The target is the LynD/TruD winged helix-turn-helix-like domain-containing protein from Microcystis.

Target sequence: MFNQLDWNPAYSIETLEPNTVFFLSERESICFQEPLYYRLVRLIDGQRNLDEIIDILQLEFLQNQEINPNNPNSFAVIINYSLAIQKAIFQLYKQGFLLEKKELLPSNLAILCHHLQVSQSQAFERLS

Starting nanobody, numbered sequentially rather than by an antibody scheme: QVQLVESGGGLVQPGGSLRLSCAASGFKYRILSVGWYRQAPGKQRELVARFLGPNVKFYADSVKGRFTISGDNAKNTVYLQMNSLKPEDTAVYYCNALEGVDPSSDESYDYWGQGTQVTVSS

Backbone model:
Amino acid sequence: MFNQLDWNPAYSIETLEPNTVFFLSERESICFQEPLYYRLVRLIDGQRNLDEIIDILQLEFLQNQEINPNNPNSFAVIINYSLAIQKAIFQLYKQGFLLEKKELLPSNLAILCHHLQVSQSQAFERLS
Amino acid sequence: QVQLVESGGGLVQPGGSLRLSCAASGFKYRILSVGWYRQAPGKQRELVARFLGPNVKFYADSVKGRFTISGDNAKNTVYLQMNSLKPEDTAVYYCNALEGVDPSSDESYDYWGQGTQVTVSS
């Protein structure tokens, strides 16, 4: 699955406490009130794969929760949280807010592609 | 297809040690967690240890301090190091893995090994 994830530079990302995320571009402005999206915009930095992202979020979840290994519900909650993380990342990728690092252009070119509705690879060819 | 292959069981004297291995193959998606369970005759299957990542491990109270679960990412293998074994540790030990779902589906997959016998007896 995803090897390295980073945000599409065509969007400026702004956050507002407690759980609000804005994706802002020349063509659209989109707002989410999603705890996972809020945390993911602060976590994903182009250096991590999906497994690393999940490990970090699981650890943070445990720091905010008391987990009893003798309680079977503790494992179900953590596992369901891991599934939720995977679904959130897939949706952000499907909507174009999140990309694999190999798909990225520099910000000014990505903004131009988004404005012109041209793929990043086509824009690269026109400029070279 | 996913296959879980346990190994390392056997007969050991009280106070002895064994190392169980669970080798996993055939994954389509990310494995979310791997656990070791045990079942003595006439008893319910119980959790021994569960590994979700290098920093997220769980143990039953009865084995804390004696058993250690660890993973070897290079070999897709999870280990259970069992030290200071007691007669009450005698059971069939099962490996369990939970595979993540295809993000376009709501299903997750739960896999079990065939089990390996551990007998602690003088």

Every structure here is generated by a model, and every effect on binding is predicted from those structures rather than measured.

The first design makes two edits in the binder's CDR2 loop, R to K at position 50 and P to G at position 54. The starting nanobody cannot be placed reliably on the target, so neither old residue has known partners. Taken together, the edits appear to disfavor binding in the model, and the start remains the incumbent, or best design so far. The variant has no reliable placement either, so contacts cannot explain the loss.

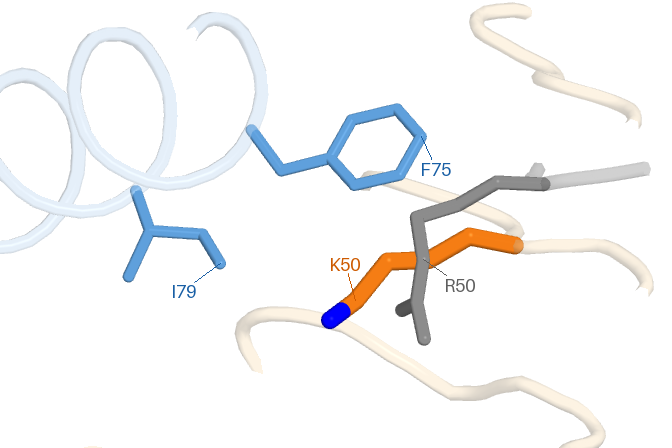
R to K at position 50 beside target F75 and I79, with the old side chain in gray, the new one in orange and target residues in blue. Throughout, dashed lines are the polar contacts of just the one model drawn; the discussion ignores those that don't recur across predictions.

Next come L to K at position 52 and Y to M at position 59, again at CDR2 residues with no established contacts. When you put them into the binder, predicted affinity falls, and both are dropped. The pose is still uncertain, and neither edit can be singled out.

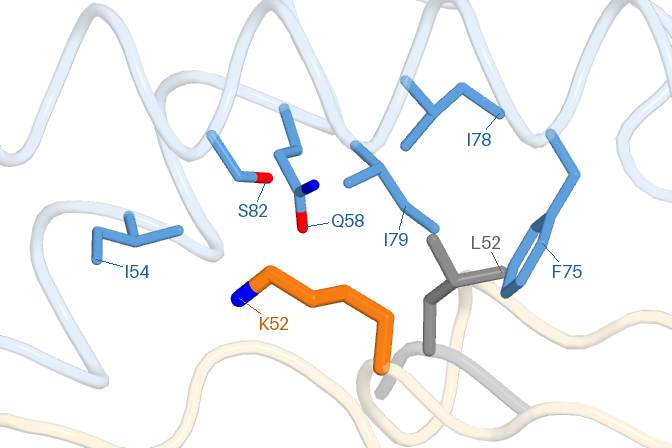
L to K at position 52, with target I54, Q58, F75, I78, I79 and S82.

Another design on the unplaced starting nanobody combines L to F at position 52 with N to R at position 55. What this does to predicted binding is improve it greatly, and the design becomes the incumbent. A defined pose emerges: binder F52 nestles against target F75, I78 and I79, while binder R55 forms a salt bridge with target D55 and leans on L59. A broad aromatic ring plausibly suits that hydrophobic stretch of helix, though this pair alone cannot divide the credit.

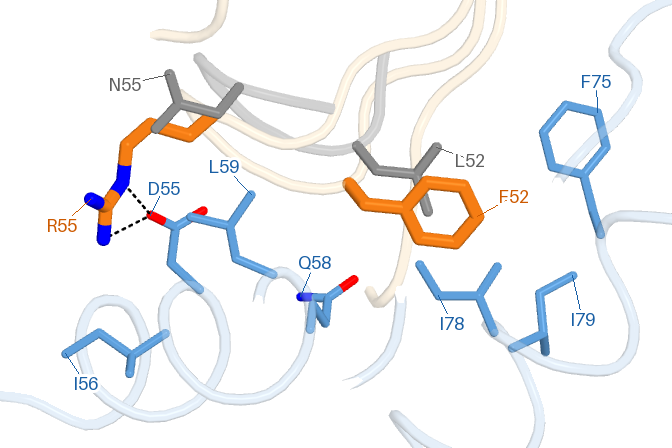
L to F at position 52 and N to R at position 55, with target D55, I56, Q58, L59, F75, I78 and I79.

With F52 and R55 carried forward, the edits are F to G at position 52, removing the ring from that helix, and G to F at position 53, where glycine just grazes target D55. The computed verdict is sharply reduced binding. The defined pose disappears, suggesting that a ring one position along is no substitute, although bulk at 53 may do its own harm.

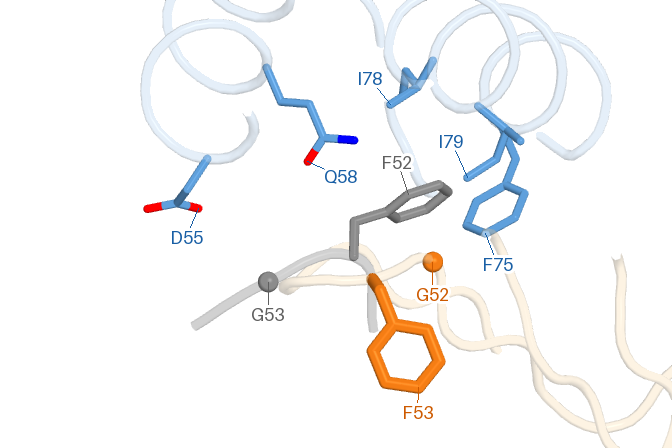
F to G at position 52 and G to F at position 53, with target D55, Q58, F75, I78 and I79.

In CDR1, binder R30 lies against target L50 and I54 and pairs its charge with D51. This design makes R to L at position 30, plus F to L at position 52, opposite target F75, I78 and I79. The predicted result is a large loss relative to the incumbent. No dependable pose remains even with R55 present, so that arginine seems unable to anchor the binder without help.

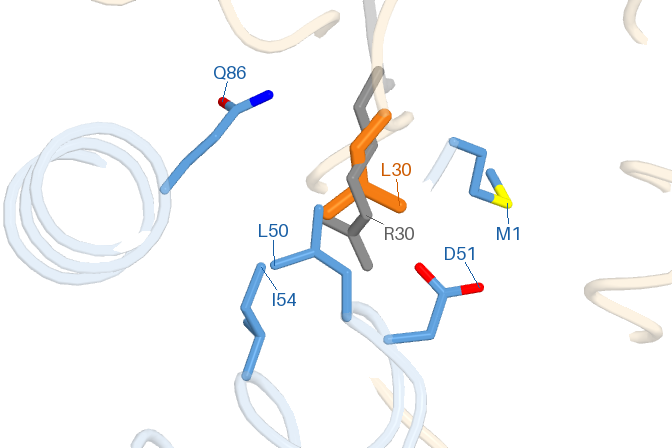
R to L at position 30, with target M1, L50, D51, I54 and Q86.

G to Y at position 53 puts a large ring where glycine brushes target D55. For this edit, the model expects binding to fall. Binder Y53 makes a backbone hydrogen bond to target Q58, and binder P54 meets target D51 and D55, but binder R55 and V56 both lose target L59. Making room for the ring probably costs the loop some hydrophobic packing.

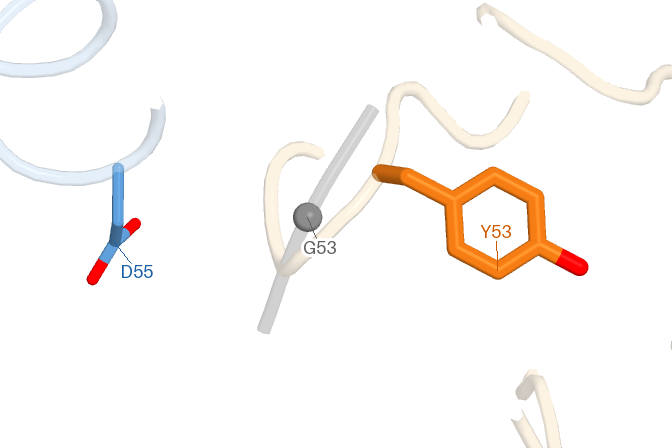
G to Y at position 53, with target D55.

R to Y at position 30 replaces the arginine that touches target L50, I54 and D51. Taken on its own, the edit appears to disfavor modelled binding. Tyrosine touches all three, adds target Q86 and hydrogen bonds to D51, but a neutral hydroxyl is likely a poor replacement for a salt bridge. Distant contacts also rearrange, with binder F58 leaving target L62 and reaching N70 and P72.

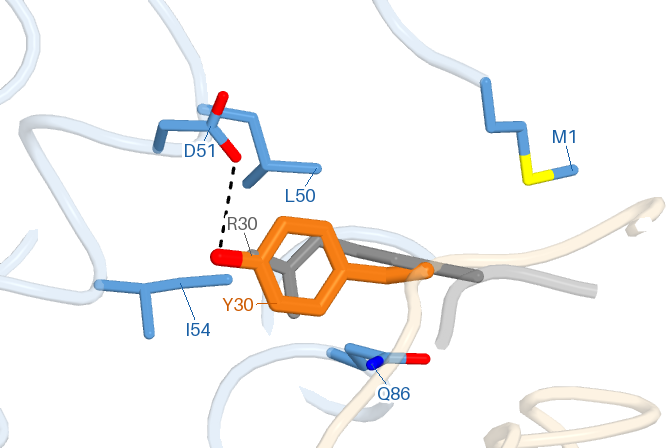
R to Y at position 30, with target M1, L50, D51, I54 and Q86.

The next design pairs G to Q at position 53, at the edge of target D55, with S to D at position 105, a CDR3 site without a consistent partner. With both in the binder, predicted affinity falls. Binder Q53 makes a backbone hydrogen bond to target Q58, while binder D105 finds nothing lasting. The pose shifts, separating binder R30, R55 and F58 from target I54, L59 and L62, respectively. The resemblance to Y53 points to size at 53, though the added charge at 105 may contribute.

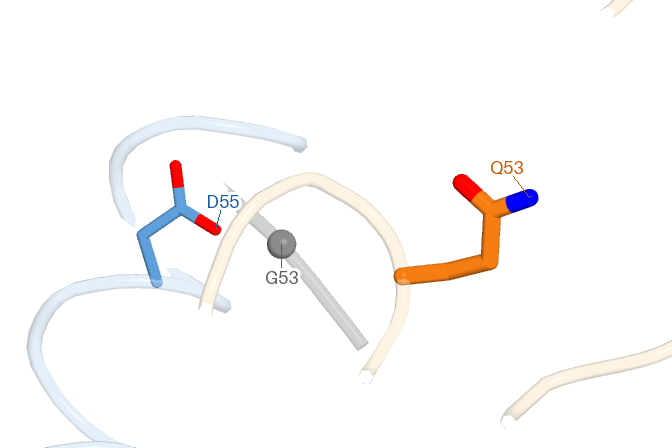
G to Q at position 53, with target D55.

R to L at position 30 now comes with L to T at position 98, changing the partner of target D51 and a CDR3 leucine that rests on target I79. Their computed effect is to reduce binding relative to the incumbent. Binder L30 touches target L50 and Q86 but cannot form a salt bridge, and the shorter, more polar T98 hardly reaches target I79. Binder F58 also loses target L62 and I67. Either edit could be responsible.

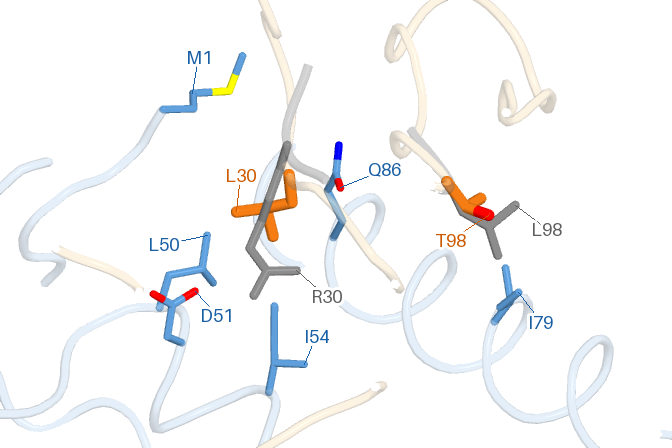
R to L at position 30 and L to T at position 98, with target M1, L50, D51, I54, I79 and Q86.

F to T at position 58 alters a CDR2 residue surrounded by target L62, I67, P69 and F75. The model's verdict is greatly reduced binding. Threonine hydrogen bonds to target N70 and the backbone of P69 and still touches F75, but leaves L62 and I67 behind. Hydrogen bonds, which compete with water, apparently cannot repay the lost hydrophobic contact.

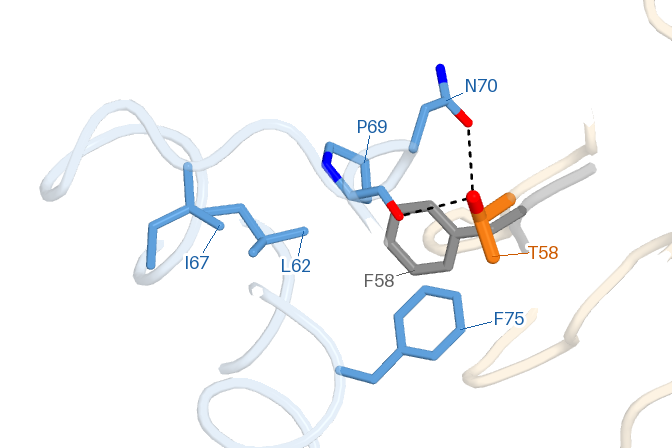
F to T at position 58, with target L62, I67, P69, N70 and F75.

R to L at position 55 takes the charge off the residue that pairs with target D55 and lies along L59. The predicted result is rough parity with the incumbent, which stays. Leucine rests against both residues and makes a backbone hydrogen bond to D55, while binder V56 picks up target Q58. This salt bridge looks replaceable, perhaps because packing against target L59 survives.

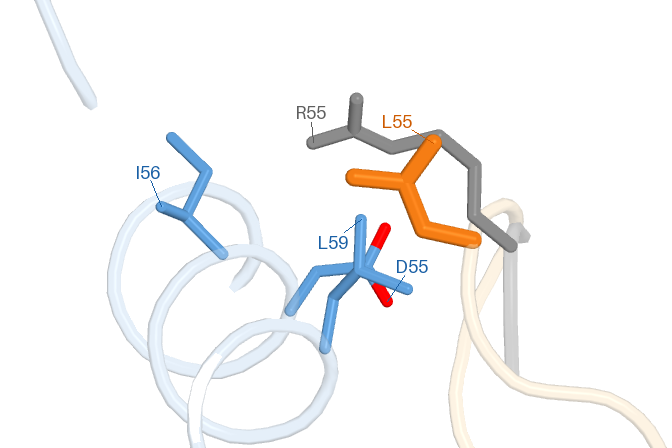
R to L at position 55, with target D55, I56 and L59.

R to Y at position 55 changes the same partner of target D55 and L59, alongside S to F at position 108, where a CDR3 serine touches target L83. For this pair, the model expects binding to hold, and neither edit is kept. Binder Y55 covers target D55 and L59, and binder F108 turns to target I79. Elsewhere, binder S104 gains target F90 while binder F58 loses target P69, so gains and losses may cancel.

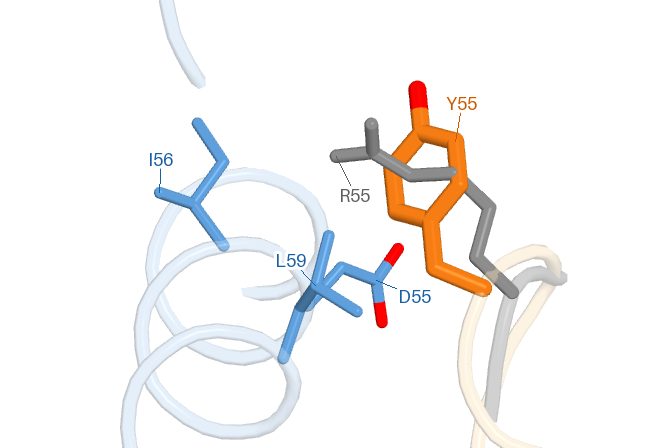
R to Y at position 55, with target D55, I56 and L59.

S to Y at position 108 changes only the serine next to target L83. Taken on its own, it appears to favor binding in the model, and this design becomes the incumbent. Binder Y108 settles against target I79, and binder S104 gains target F90. Extra coverage of the hydrophobic helix is a plausible reason. However, F108 makes the same contacts without a net gain, and the contacts do not settle whether the hydroxyl or the accompanying edit at 55 makes the difference.

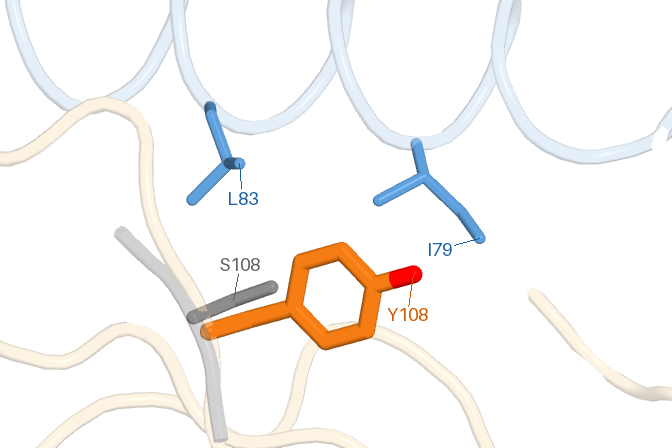
S to Y at position 108, with target I79 and L83.

With Y108 carried forward, R to Y at position 30 returns, again replacing an arginine that touches target L50 and I54 and pairs with D51. When you put it into this binder, predicted affinity falls. Tyrosine now meets only target L50 and Q86, and binder F58 slips away from target L62 and I67. A loss in both backgrounds strengthens the case for a positive charge opposite target D51.

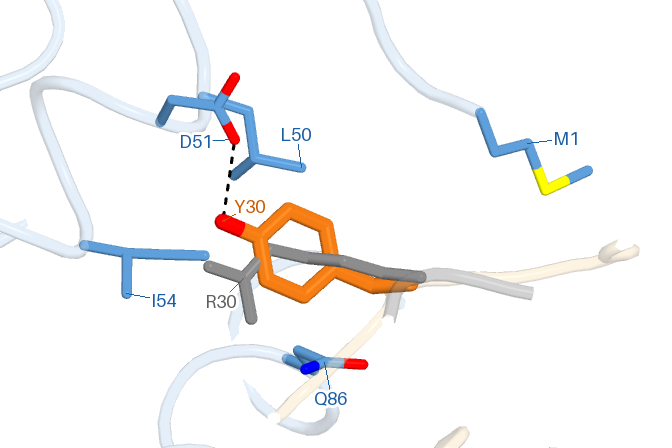
R to Y at position 30, with target M1, L50, D51, I54 and Q86.

G to S at position 53 adds a small polar side chain where glycine skims target D55. The computed verdict is essentially unchanged binding, so glycine stays. Serine hydrogen bonds to target D55 and Q58 without costing the loop its hold on L59. It seems small enough to fit, but its new bonds may do little more than replace bonds to water.

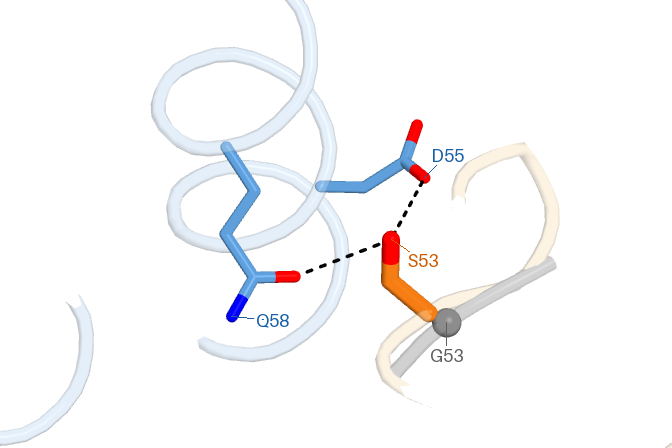
G to S at position 53, with target D55 and Q58.

The next design makes F to L at position 58, which now touches target L62, I67 and F75, and P to M at position 103, which sits against target F90. What the pair does to predicted binding is essentially nothing, and the incumbent stands. Binder L58 touches only target I78, whereas the long, flexible M103 reaches target M1, F2, L50, Q86 and F90. A gain in CDR3 could be masking a loss in CDR2, or both edits could be neutral.

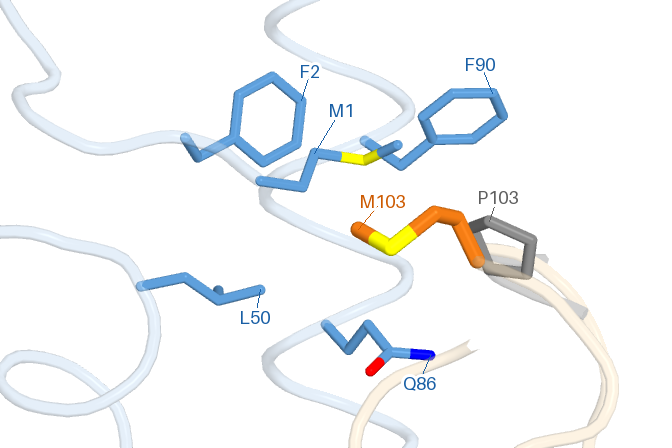
P to M at position 103, with target M1, F2, L50, Q86 and F90.

R to S at position 50 shortens a binder side chain that lies against target F75. The predicted result is a large loss relative to the incumbent. Serine makes no lasting contact with the target, and new contacts by binder R30, L32 and P54 do not compensate. Arginine probably supplies both reach and a flat, charged group well suited to an aromatic ring.

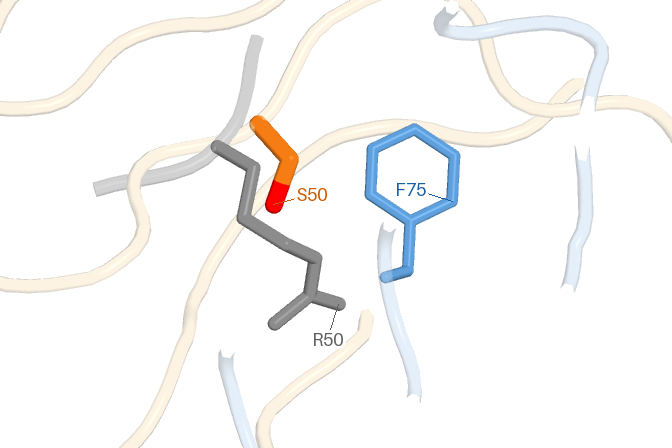
R to S at position 50, with target F75.

F to L at position 52 swaps out the ring facing target F75, I78 and I79, while Y to K at position 59 replaces a tyrosine in faint contact with target P69. For this pair, the model expects binding to fall steeply. The binder again has no reliable placement. Every design that gives up F52 shares this fate, which implicates the ring, although each also carries a second edit.

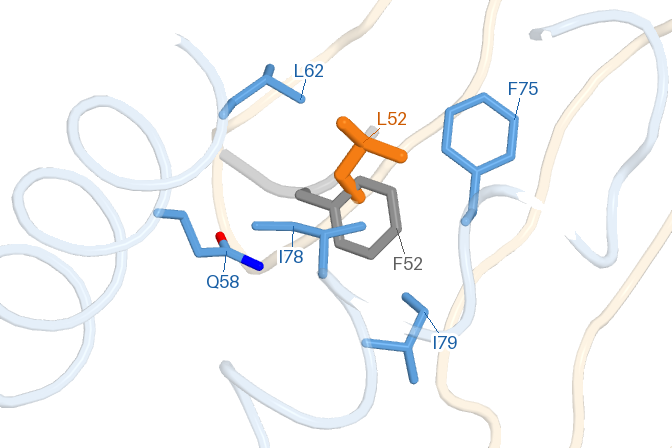
F to L at position 52, with target Q58, L62, F75, I78 and I79.

The best design overall carries L to F at position 52, N to R at position 55 and S to Y at position 108. It is predicted to bind far better than the start, with moderate confidence in the modelled interface.

Final sequence: QVQLVESGGGLVQPGGSLRLSCAASGFKYRILSVGWYRQAPGKQRELVARFFGPRVKFYADSVKGRFTISGDNAKNTVYLQMNSLKPEDTAVYYCNALEGVDPSSDEYYDYWGQGTQVTVSS

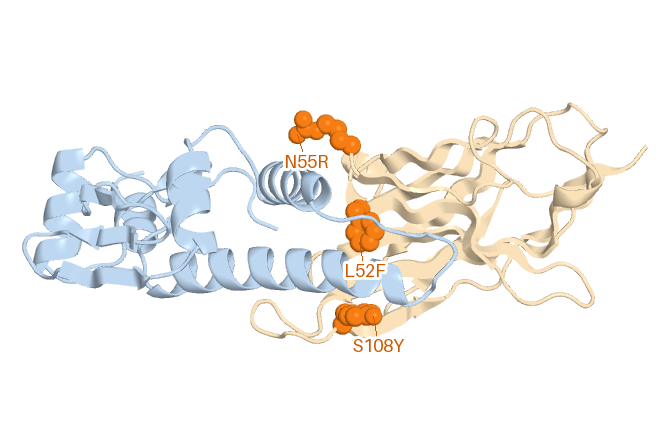
The whole final complex, with the target in pale blue, the binder in pale orange and the side chains that differ from the start as orange spheres.

The predictions favor a binder that covers the target's hydrophobic surface around F75, I78 and I79. CDR2 appears to carry that job, with phenylalanine at 52, arginine at 50 reaching target F75, and a large hydrophobic residue at 58, where phenylalanine extends to target L62 and I67. In CDR3, tyrosine at 108 is favored, joining L98 against target I79. In CDR1, the predictions favor arginine at 30, opposite target D51.

Binder position 55 is more forgiving, accepting arginine, leucine or, in a paired edit, tyrosine against target L59. Position 53 is best kept to glycine or serine. The predictions argue against bulk at 53, a neutral residue at 30, and short polar residues at 50 or 58, even where the swap brings new hydrogen bonds.